Interviewer: The starting design is an antibody Fv against Cmr5, a bacterial protein associated with type III-B CRISPR systems.

Target: MMTRDQCYAQAAHKRVSDLKQKYEQEEQKLKTYGSMAHKLPVLIRSAGLAQALTFLYARQLGLQGQLLTHLAETIGKEDDAHLLKDARNAPLREYMRLTQQVLDALLWYKRFAQSVLGVQPGEQTEEEVIENG

Starting design: VH: QVQLVQSGAEVKKPGSSVKVSCKASGGNLNKIVISWVRQAPGQGLEYLGWININYGIKKYNEKFKGRVTITADKSTSTAYMELSSLRSEDTAVYYCARNSDDYEIAYLFAYWGQGTMVTVSS VL: DVVMTQSPLSLPVTLGQPASISCRSSQSIEDAGGETLLYWFQQRPGQSPRRLIYKVSNRDSGVPDRFSGSGSGTDFTLKISRVEAEDVGVYYCMQMYLLRGTFGQGTKLEIK

The predicted pose of the binder on its target:
């Protein structure tokens, strides 16, 4: 039987590898996803889980929203909408536990964004350039 | 100016399938999200789902999960909606709609296609 | 899923007079960031729907300023300050809370 951390690592590796295969020749798409994987833990620690996931949810029509879906599935939520609903409605103890689960999963998504996608922390994406202009 | 042009009317038999196209032109063609909405004759609007043409990311209304397939062709800026196992109650005008700006949910439904009448009869 | 209930379903109005359409959700549709994804659409006879309002109160470009949206929580309102002949049609509210979009039943606006 695998530990929770081992399950998270396996789920993250599969999803990041599938995304690499799907977008193999589309570097900007890989950077969009990978850059968000690097940024989201910082957003959670600075603004809290509910605010950080709401920010990502607002962008979920784009590739950044795929990360929210992947996180929900990795930690055992039905989908991204259910994860966000739980983050919004959870009592404090559950909220803190959910925060730790998401951060634990994100450790692996950050690792594989770097090792599988080749996306380093701080890389600027096409979407960020357009938005900052 | 943004335009959405849909494929023509279809008459189908129960049990068959239909595929409706929606071609976008004008505006920022690199940031197109197409939503699908239908309207049975004399009735209100019903949401079916959406697709991001650029990334292929999509979600369906769970009521139609298993019968609706939404796809896209980025090279032609065209989205497709296919409905299988057609029933008489699927008779409706099928509309596509697109976002006005960025990939935010608030910006959905800004521009609408002309509608495609799909009639299901024996 | 969130049920959107419009009132009235039929709204005869004298030309030049105000009109008010109510839309009530079966639960709060405000997300964790305080955003409320509520839209108003107009469908003139024989035409495709047209978005009038997004995020409760933001009027689309090209929509006359006699149209306004308001509300919070579960109660939302579309107002037309002075009804004109071209306003005849059906008006729908819609919400996209948690990407589970639903429309109200529609309100048919007619000139008396």
């Amino acid at each position: 039987m695998m530990t929770r951390d081992q399950c998270y690592a396996q789920a993250a590796h599969k999803r990041v590898s599938d995304l690499k295969q799907k977008y193999e020749q589309e570097e900007q798409k890989l950077k969009t996803y990978g850059s968000m994987a690097h940024k989201l833990p910082v957003l959670i620690r600075s603004a809290g889980l509910a605010q950080a996931l709401t920010f990502l949810y607002a962008r979920q029509l784009g590739l950044q929203g795929q990360l929210l879906t992947h996180l929900a599935e990795t930690i055992g939520k039905e989908d991204d909408a259910h994860l966000l609903k739980d983050a919004r409605n959870a009592p404090l103890r559950e909220y803190m536990r959910l925060t730790q689960q998401v951060l634990d999963a994100l450790l692996w998504y950050k690792r594989f964004a770097q090792s599988v996608l080749g996306v380093q922390p701080g890389e600027q994406t096409e979407e960020e350039v357009i938005e900052n202009g | 100016q943004v335009q959405l042009v849909q494929s023509g009317a279809e008459v189908k038999k129960p049990g068959s399938s239909v595929k409706v196209s929606c071609k976008a032109s004008g505006g920022n063609l690199n940031k197109i999200v197409i939503s699908w909405v239908r309207q049975a004759p004399g009735q209100g609007l019903e949401y079916l789902g959406w697709i991001n043409i650029n990334y292929g990311i999509k979600k369906y209304n769970e009521k139609f999960k298993g019968r609706v397939t939404i796809t896209a062709d980025k090279s032609t800026s065209t989205a497709y909606m296919e409905l299988s196992s057609l029933r008489s109650e699927d008779t409706a005008v099928y509309y596509c709609a697109r976002n006005s700006d960025d990939y935010e949910i608030a910006y959905l439904f800004a521009y609408w296609g002309q509608g495609t009448m799909v009639t299901v009869s024996s | 899923d969130v049920v959107m209930t419009q009132s009235p379903l039929s709204l005869p109005v004298t030309l030049g007079q105000p009109a008010s359409i109510s839309c009530r959700s079966s639960q709060s549709i405000e997300d964790a960031g305080g955003e409320t994804l509520l839209y108003w659409f107009q469908q003139r006879p024989g035409q495709s729907p047209r978005r009038l309002i997004y995020k409760v109160s933001n009027r689309d470009s090209g929509v006359p300023d006699r149209f306004s949206g308001s509300g919070s929580g579960t109660d939302f309102t579309l107002k037309i300050s002075r009804v004109e002949a071209e306003d005849v049609g059906v008006y729908y509210c819609m919400q996209m809370y948690l990407l589970r979009g639903t429309f109200g039943q529609g309100t048919k606006l007619e000139i008396k």

How does the antibody sit?

Designer: Every structure and binding effect described here is computed, not measured. Numbering runs sequentially along each chain, with antibody residues marked heavy or light.

The heavy chain surrounds a target loop. Heavy Val33, Trp50, Tyr103, Ile105 and Leu108 gather around target Leu61, while heavy Tyr55 and Ile57 cover target Gly62 and Leu63. The light chain meets the neighbouring helices at target Tyr57, Leu84 and Arg88.

Interviewer: With that as our template, what does light Leu98→Gln do?

Designer: This CDR-L3 leucine rests against target Leu84, and its backbone hydrogen-bonds to target Tyr57. Predicted affinity is about unchanged, so the template stays. Glutamine finds no lasting partner, and the salt bridge from heavy Lys59 to target Asp80 disappears. New contacts from light Asp31 and Ala32 to target Tyr57 may compensate.

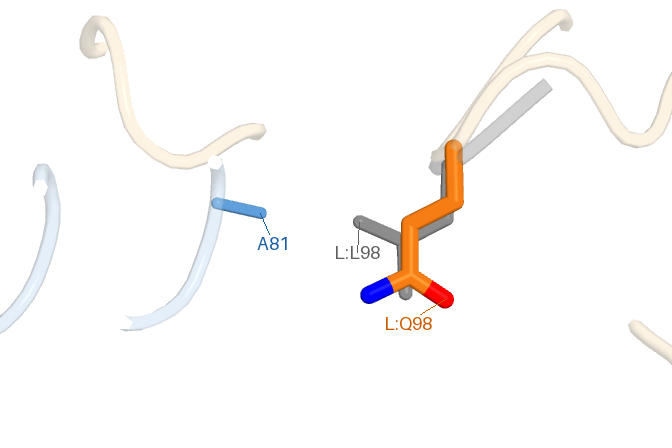
Light Leu98→Gln near target Ala81, with the old binder laid onto the new pose; the old side chain is gray, the new one orange and the target blue. In every panel, a dashed line is a polar contact in that particular model; the text counts only contacts that most of the models share.

Interviewer: And light Leu98→Phe, replacing the same contact with target Leu84?

Designer: It ranks about level, and leucine stays. Phenylalanine keeps the backbone bond and touches target Tyr57, Ala81 and Leu84, but the wider contact brings no evident benefit.

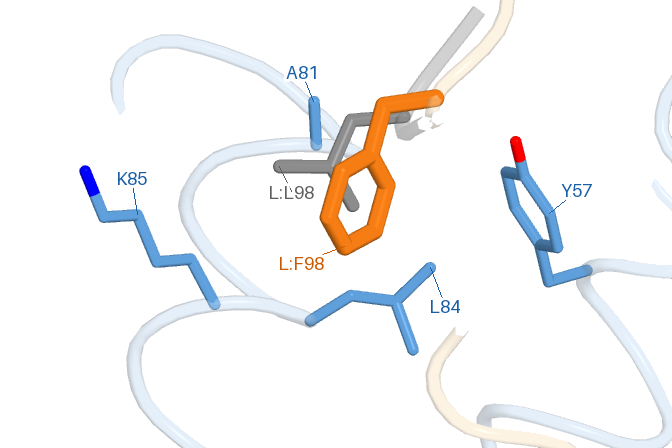
Light Leu98→Phe beside target Tyr57, Ala81, Leu84 and Lys85.

Interviewer: What about heavy Tyr103→Asp in CDR-H3?

Designer: The tyrosine lies over target Leu61 and Gly62. Predicted affinity falls, and the change is dropped. The variant cannot be placed reliably, so its contacts are unknown. A short, charged side chain is probably a poor substitute for a ring covering a nonpolar patch.

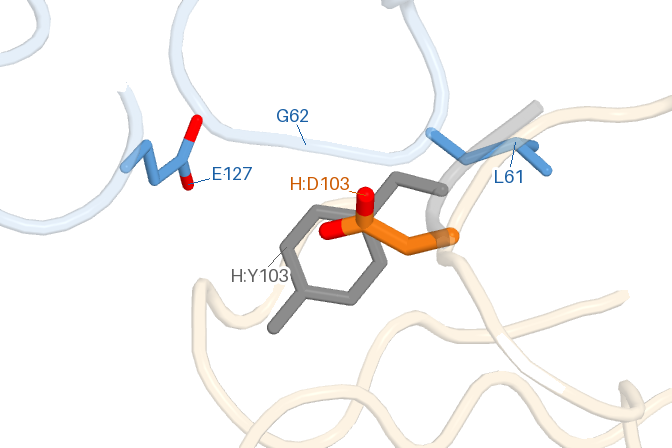
Heavy Tyr103→Asp laid onto the template's pose, near target Leu61, Gly62 and Glu127.

Interviewer: How does light Asp31→Leu fare?

Designer: This CDR-L1 aspartate only grazes target Thr54 and Arg88. The change is predicted to boost binding, and the variant becomes the template. Leucine settles against target Thr54 and Tyr57. Heavy Glu104 also gains a salt bridge to target Arg59, and heavy Ile105 meets target Ala58, with a hydrogen bond between their backbones. This helix face likely prefers a nonpolar group, which is easier to bury than a carboxylate.

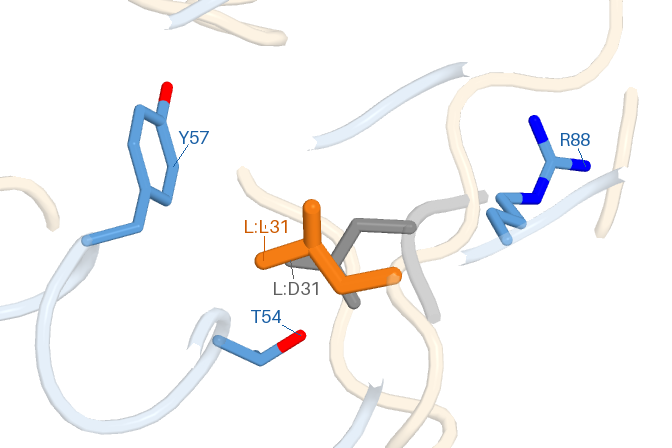
Light Asp31→Leu beside target Thr54, Tyr57 and Arg88.

Interviewer: What happens with heavy Val33→Tyr and heavy Trp50→Phe together?

Designer: The original residues, in CDR-H1 and CDR-H2, both touch target Leu61. The variant ranks far worse and is set aside, with no dependable pose. Tyrosine might crowd the pocket while the smaller phenylalanine leaves a gap, but their effects cannot be separated.

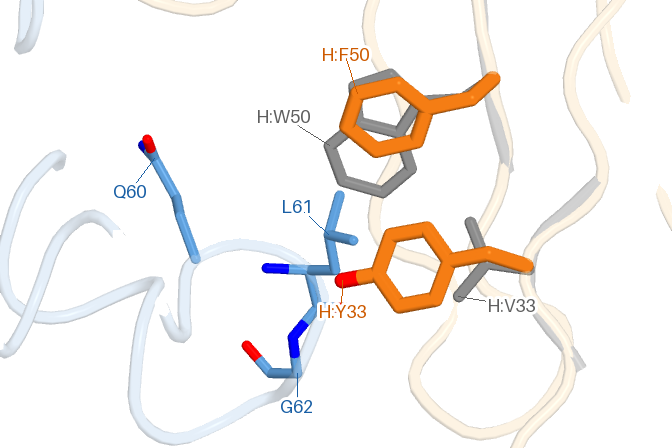
Heavy Val33→Tyr and Trp50→Phe laid onto the template's pose, around target Gln60, Leu61 and Gly62.

Interviewer: And light Ala32→His?

Designer: In the current template, this alanine touches target Ala50. Expected affinity holds about steady, so alanine remains. Histidine reaches target Gln51 as well, which suggests there is spare room but little reward for filling it.

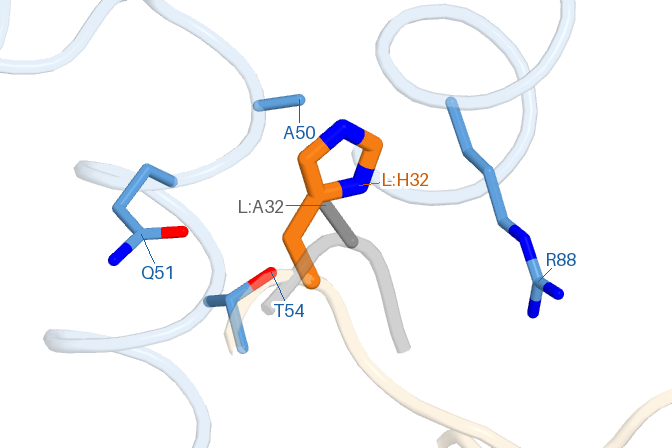
Light Ala32→His near target Ala50, Gln51, Thr54 and Arg88.

Interviewer: What about heavy Lys31→Leu with heavy Ile105→Tyr?

Designer: The CDR-H1 lysine just brushes target Ile130. The CDR-H3 isoleucine sits among target Tyr57, Ala58 and Leu61 and makes the backbone bond to Ala58. Predicted affinity falls sharply, and neither change is kept. There is no trustworthy pose to inspect. A bulky ring may not fit the isoleucine's space, though losing the lysine could also contribute.

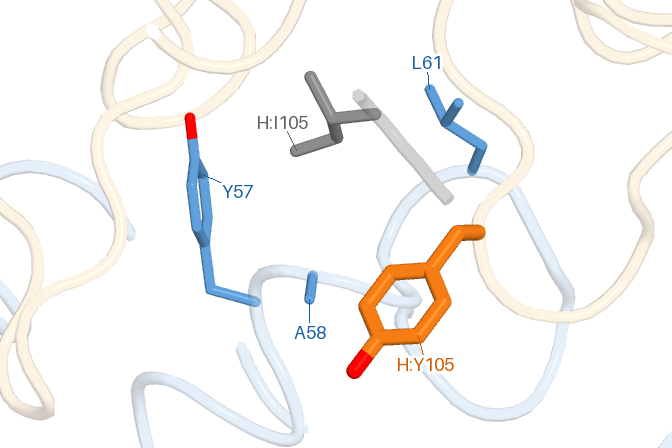
Heavy Ile105→Tyr laid onto the template's pose, beside target Tyr57, Ala58 and Leu61.

Interviewer: How about heavy Tyr103→Trp with light Gly33→Glu?

Designer: The tyrosine covers target Leu61 and Gly62, while the glycine hardly reaches target Gln51. The pair is expected to reduce affinity, so the template stands. Tryptophan touches target Gly62 and Glu127 but leaves Leu61, glutamate has no stable contact, and heavy Ile105 no longer rests against target Ala58. Poorer cover of the loop is a plausible cause, although neither change is isolated.

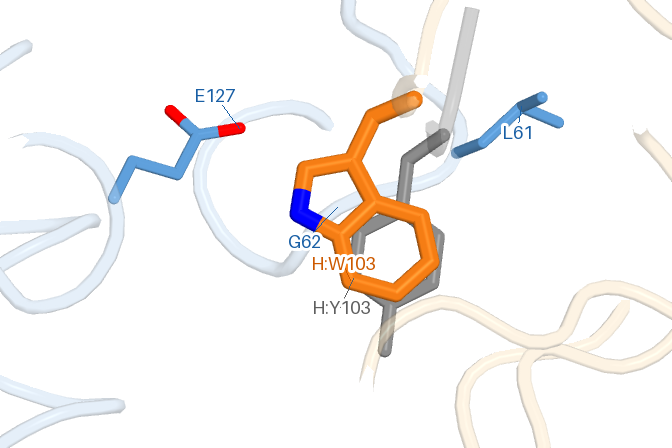
Heavy Tyr103→Trp near target Leu61, Gly62 and Glu127.

Interviewer: What does heavy Leu108→Val do?

Designer: This CDR-H3 leucine also lines the pocket for target Leu61. The variant ranks worse, and leucine is retained. Valine is nonpolar too, but it is shorter and scarcely meets target Leu61, so reach seems to matter.

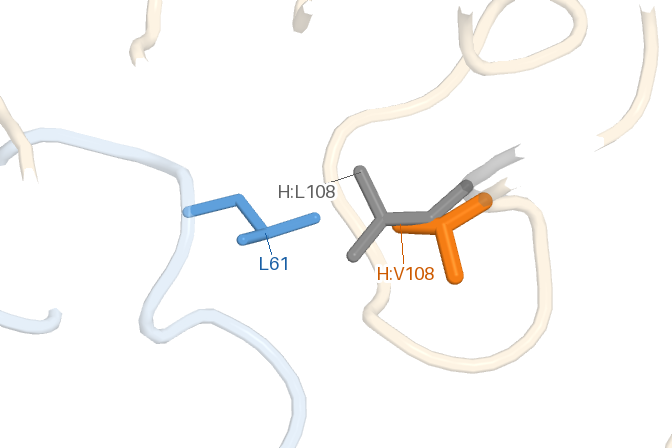
Heavy Leu108→Val beside target Leu61.

Interviewer: And light Tyr97→His?

Designer: The CDR-L3 tyrosine hydrogen-bonds to target Arg88. Predicted binding is much the same, and tyrosine stays. Histidine makes only glancing contact with target Tyr57 and Arg88, implying that the bond adds little, perhaps because water can replace it.

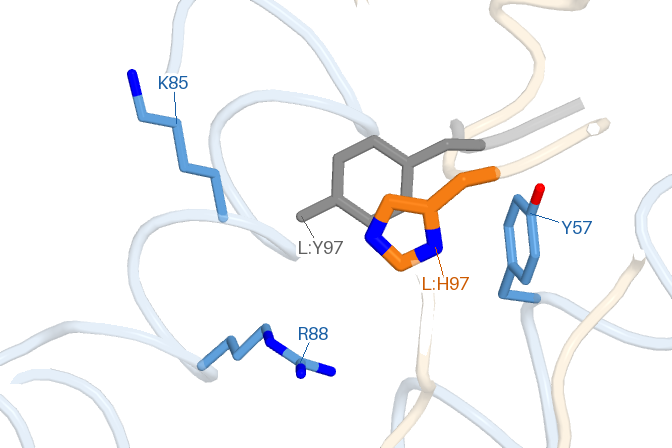
Light Tyr97→His near target Tyr57, Lys85 and Arg88.

Interviewer: What about light Leu99→Gly in the same loop?

Designer: The leucine leans on target Tyr57 and Gln60, with a backbone hydrogen bond to that tyrosine. Predicted affinity rises, making this the template. Glycine keeps the bond. Heavy Trp50 now touches target Gln60, and heavy Tyr103 forms a backbone hydrogen bond with target Leu61. Removing bulk may let the target loop seat better, even though heavy Ile105 loses contact with target Tyr57 and Leu61, and heavy Glu62 approaches the like-charged target Glu78.

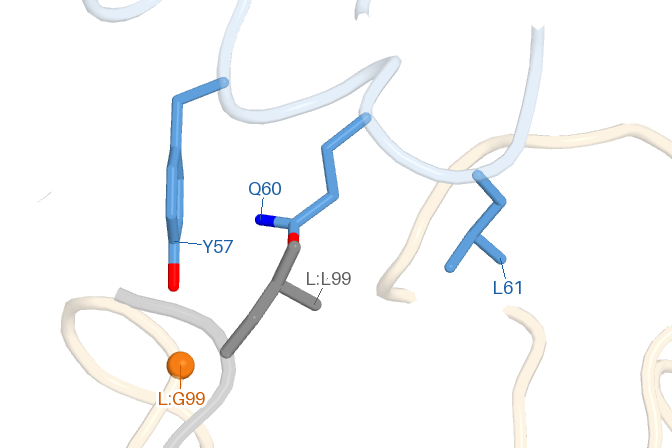
Light Leu99→Gly beside target Tyr57, Gln60 and Leu61.

Interviewer: How does light Gly99→Ala compare?

Designer: Glycine offers just the backbone bond to target Tyr57. The two rank about equally, so glycine carries forward. Alanine keeps the bond and adds contact with that tyrosine. The advantage over leucine therefore probably comes from small size more than from glycine's flexibility.

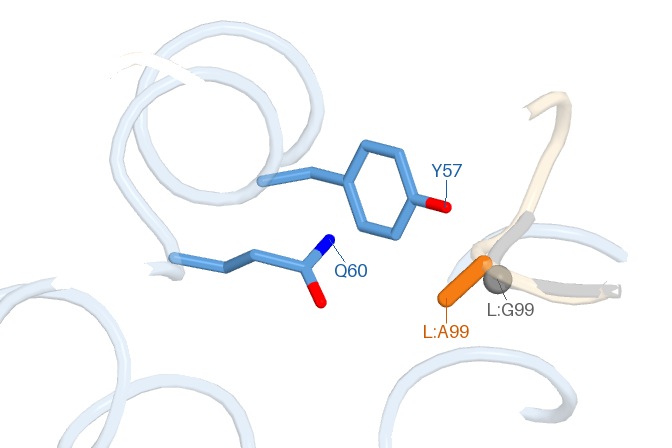
Light Gly99→Ala beside target Tyr57 and Gln60.

Interviewer: And light Ala32→Trp?

Designer: The alanine now touches target Ala50 and Gln51. Predicted affinity hardly moves, and the template is unchanged. Tryptophan contacts target Ala50 and Arg88. As with histidine, the position appears to accept bulk without profiting from it.

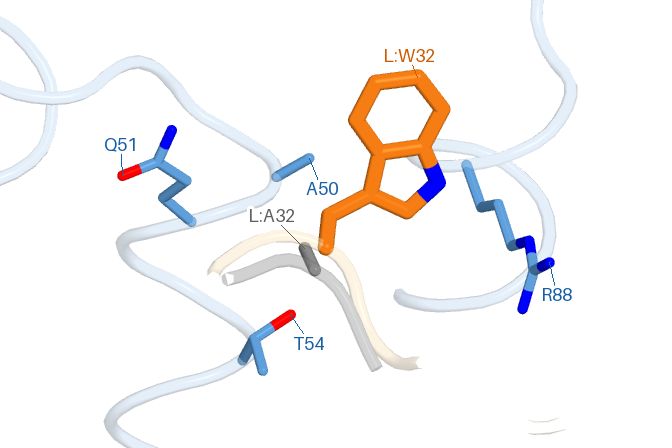
Light Ala32→Trp near target Ala50, Gln51, Thr54 and Arg88.

Interviewer: What happens with heavy Asp102→Ser and light Glu35→Leu?

Designer: The CDR-H3 aspartate has no consistent target partner, and the CDR-L1 glutamate skims target Ala58. Together the changes are expected to enhance affinity, and both enter the template. Serine lightly touches target Leu61 and Glu131, while leucine lies against target Thr54. Light Leu98 gains packing with target Tyr57, and heavy Glu62 is no longer close to target Glu78. Less negative charge near target Glu131 and more nonpolar cover on the helix could each help, but neither change can take the credit alone.

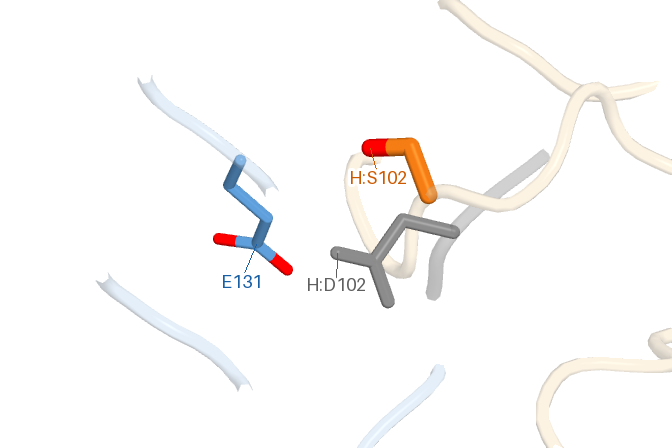
Heavy Asp102→Ser near target Glu131.

Interviewer: What does light Leu98→Phe do on this template?

Designer: Here the leucine contacts target Tyr57, Ala81, Leu84 and Lys85. The ranking is again about even, and leucine stays. Phenylalanine keeps the backbone bond to target Tyr57 but rests only against Lys85, while light Leu35 picks up target Ala58. Side-chain identity seems to matter little here.

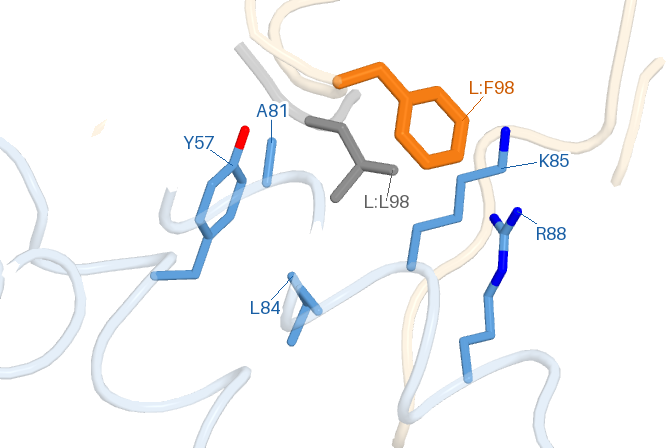
Light Leu98→Phe among target Tyr57, Ala81, Leu84, Lys85 and Arg88.

Interviewer: Which design ranks best overall?

Designer: The one combining heavy Asp102→Ser with light Asp31→Leu, Glu35→Leu and Leu99→Gly. It ranks far better than the start, and its interface is predicted with confidence.

Its sequence: VH: QVQLVQSGAEVKKPGSSVKVSCKASGGNLNKIVISWVRQAPGQGLEYLGWININYGIKKYNEKFKGRVTITADKSTSTAYMELSSLRSEDTAVYYCARNSDSYEIAYLFAYWGQGTMVTVSS VL: DVVMTQSPLSLPVTLGQPASISCRSSQSIELAGGLTLLYWFQQRPGQSPRRLIYKVSNRDSGVPDRFSGSGSGTDFTLKISRVEAEDVGVYYCMQMYLGRGTFGQGTKLEIK

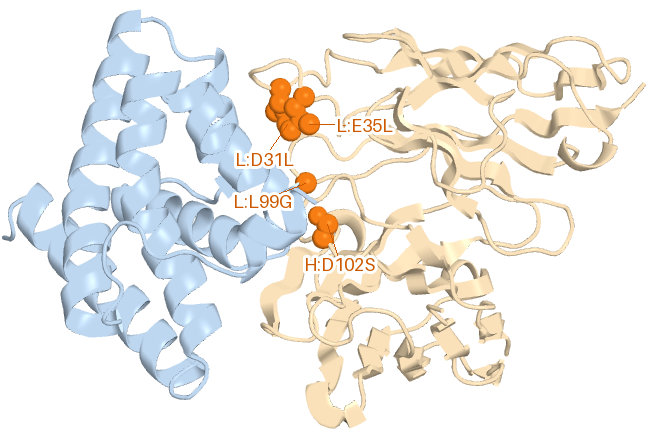
The final complex, with the target pale blue, the antibody pale orange and side chains that differ from the start as orange spheres.

Interviewer: So what does this target want from a binder?

Designer: The predictions favor a fitted nonpolar pocket around target Leu61, with valine at heavy 33, aromatics at heavy Trp50 and Tyr103, and aliphatic side chains at heavy Ile105 and Leu108. Heavy Asn52 hydrogen-bonds to that loop's backbone, and heavy Tyr55 and Ile57 cover its next residues, though no variant tests these three.

On the light chain, they favor leucine at 31 against target Thr54 and Tyr57, and glycine or alanine at 99 with its backbone bond intact. Light Leu35 and heavy Ser102 are favored as a pair over the acidic originals. Light 32, 97 and 98 tolerate the substitutions tried without clear gain.

They argue against aspartate at light 31 or heavy 103, a bulky residue at light 99, a shorter one at heavy 108, and the paired changes that put different rings into the pocket around target Leu61.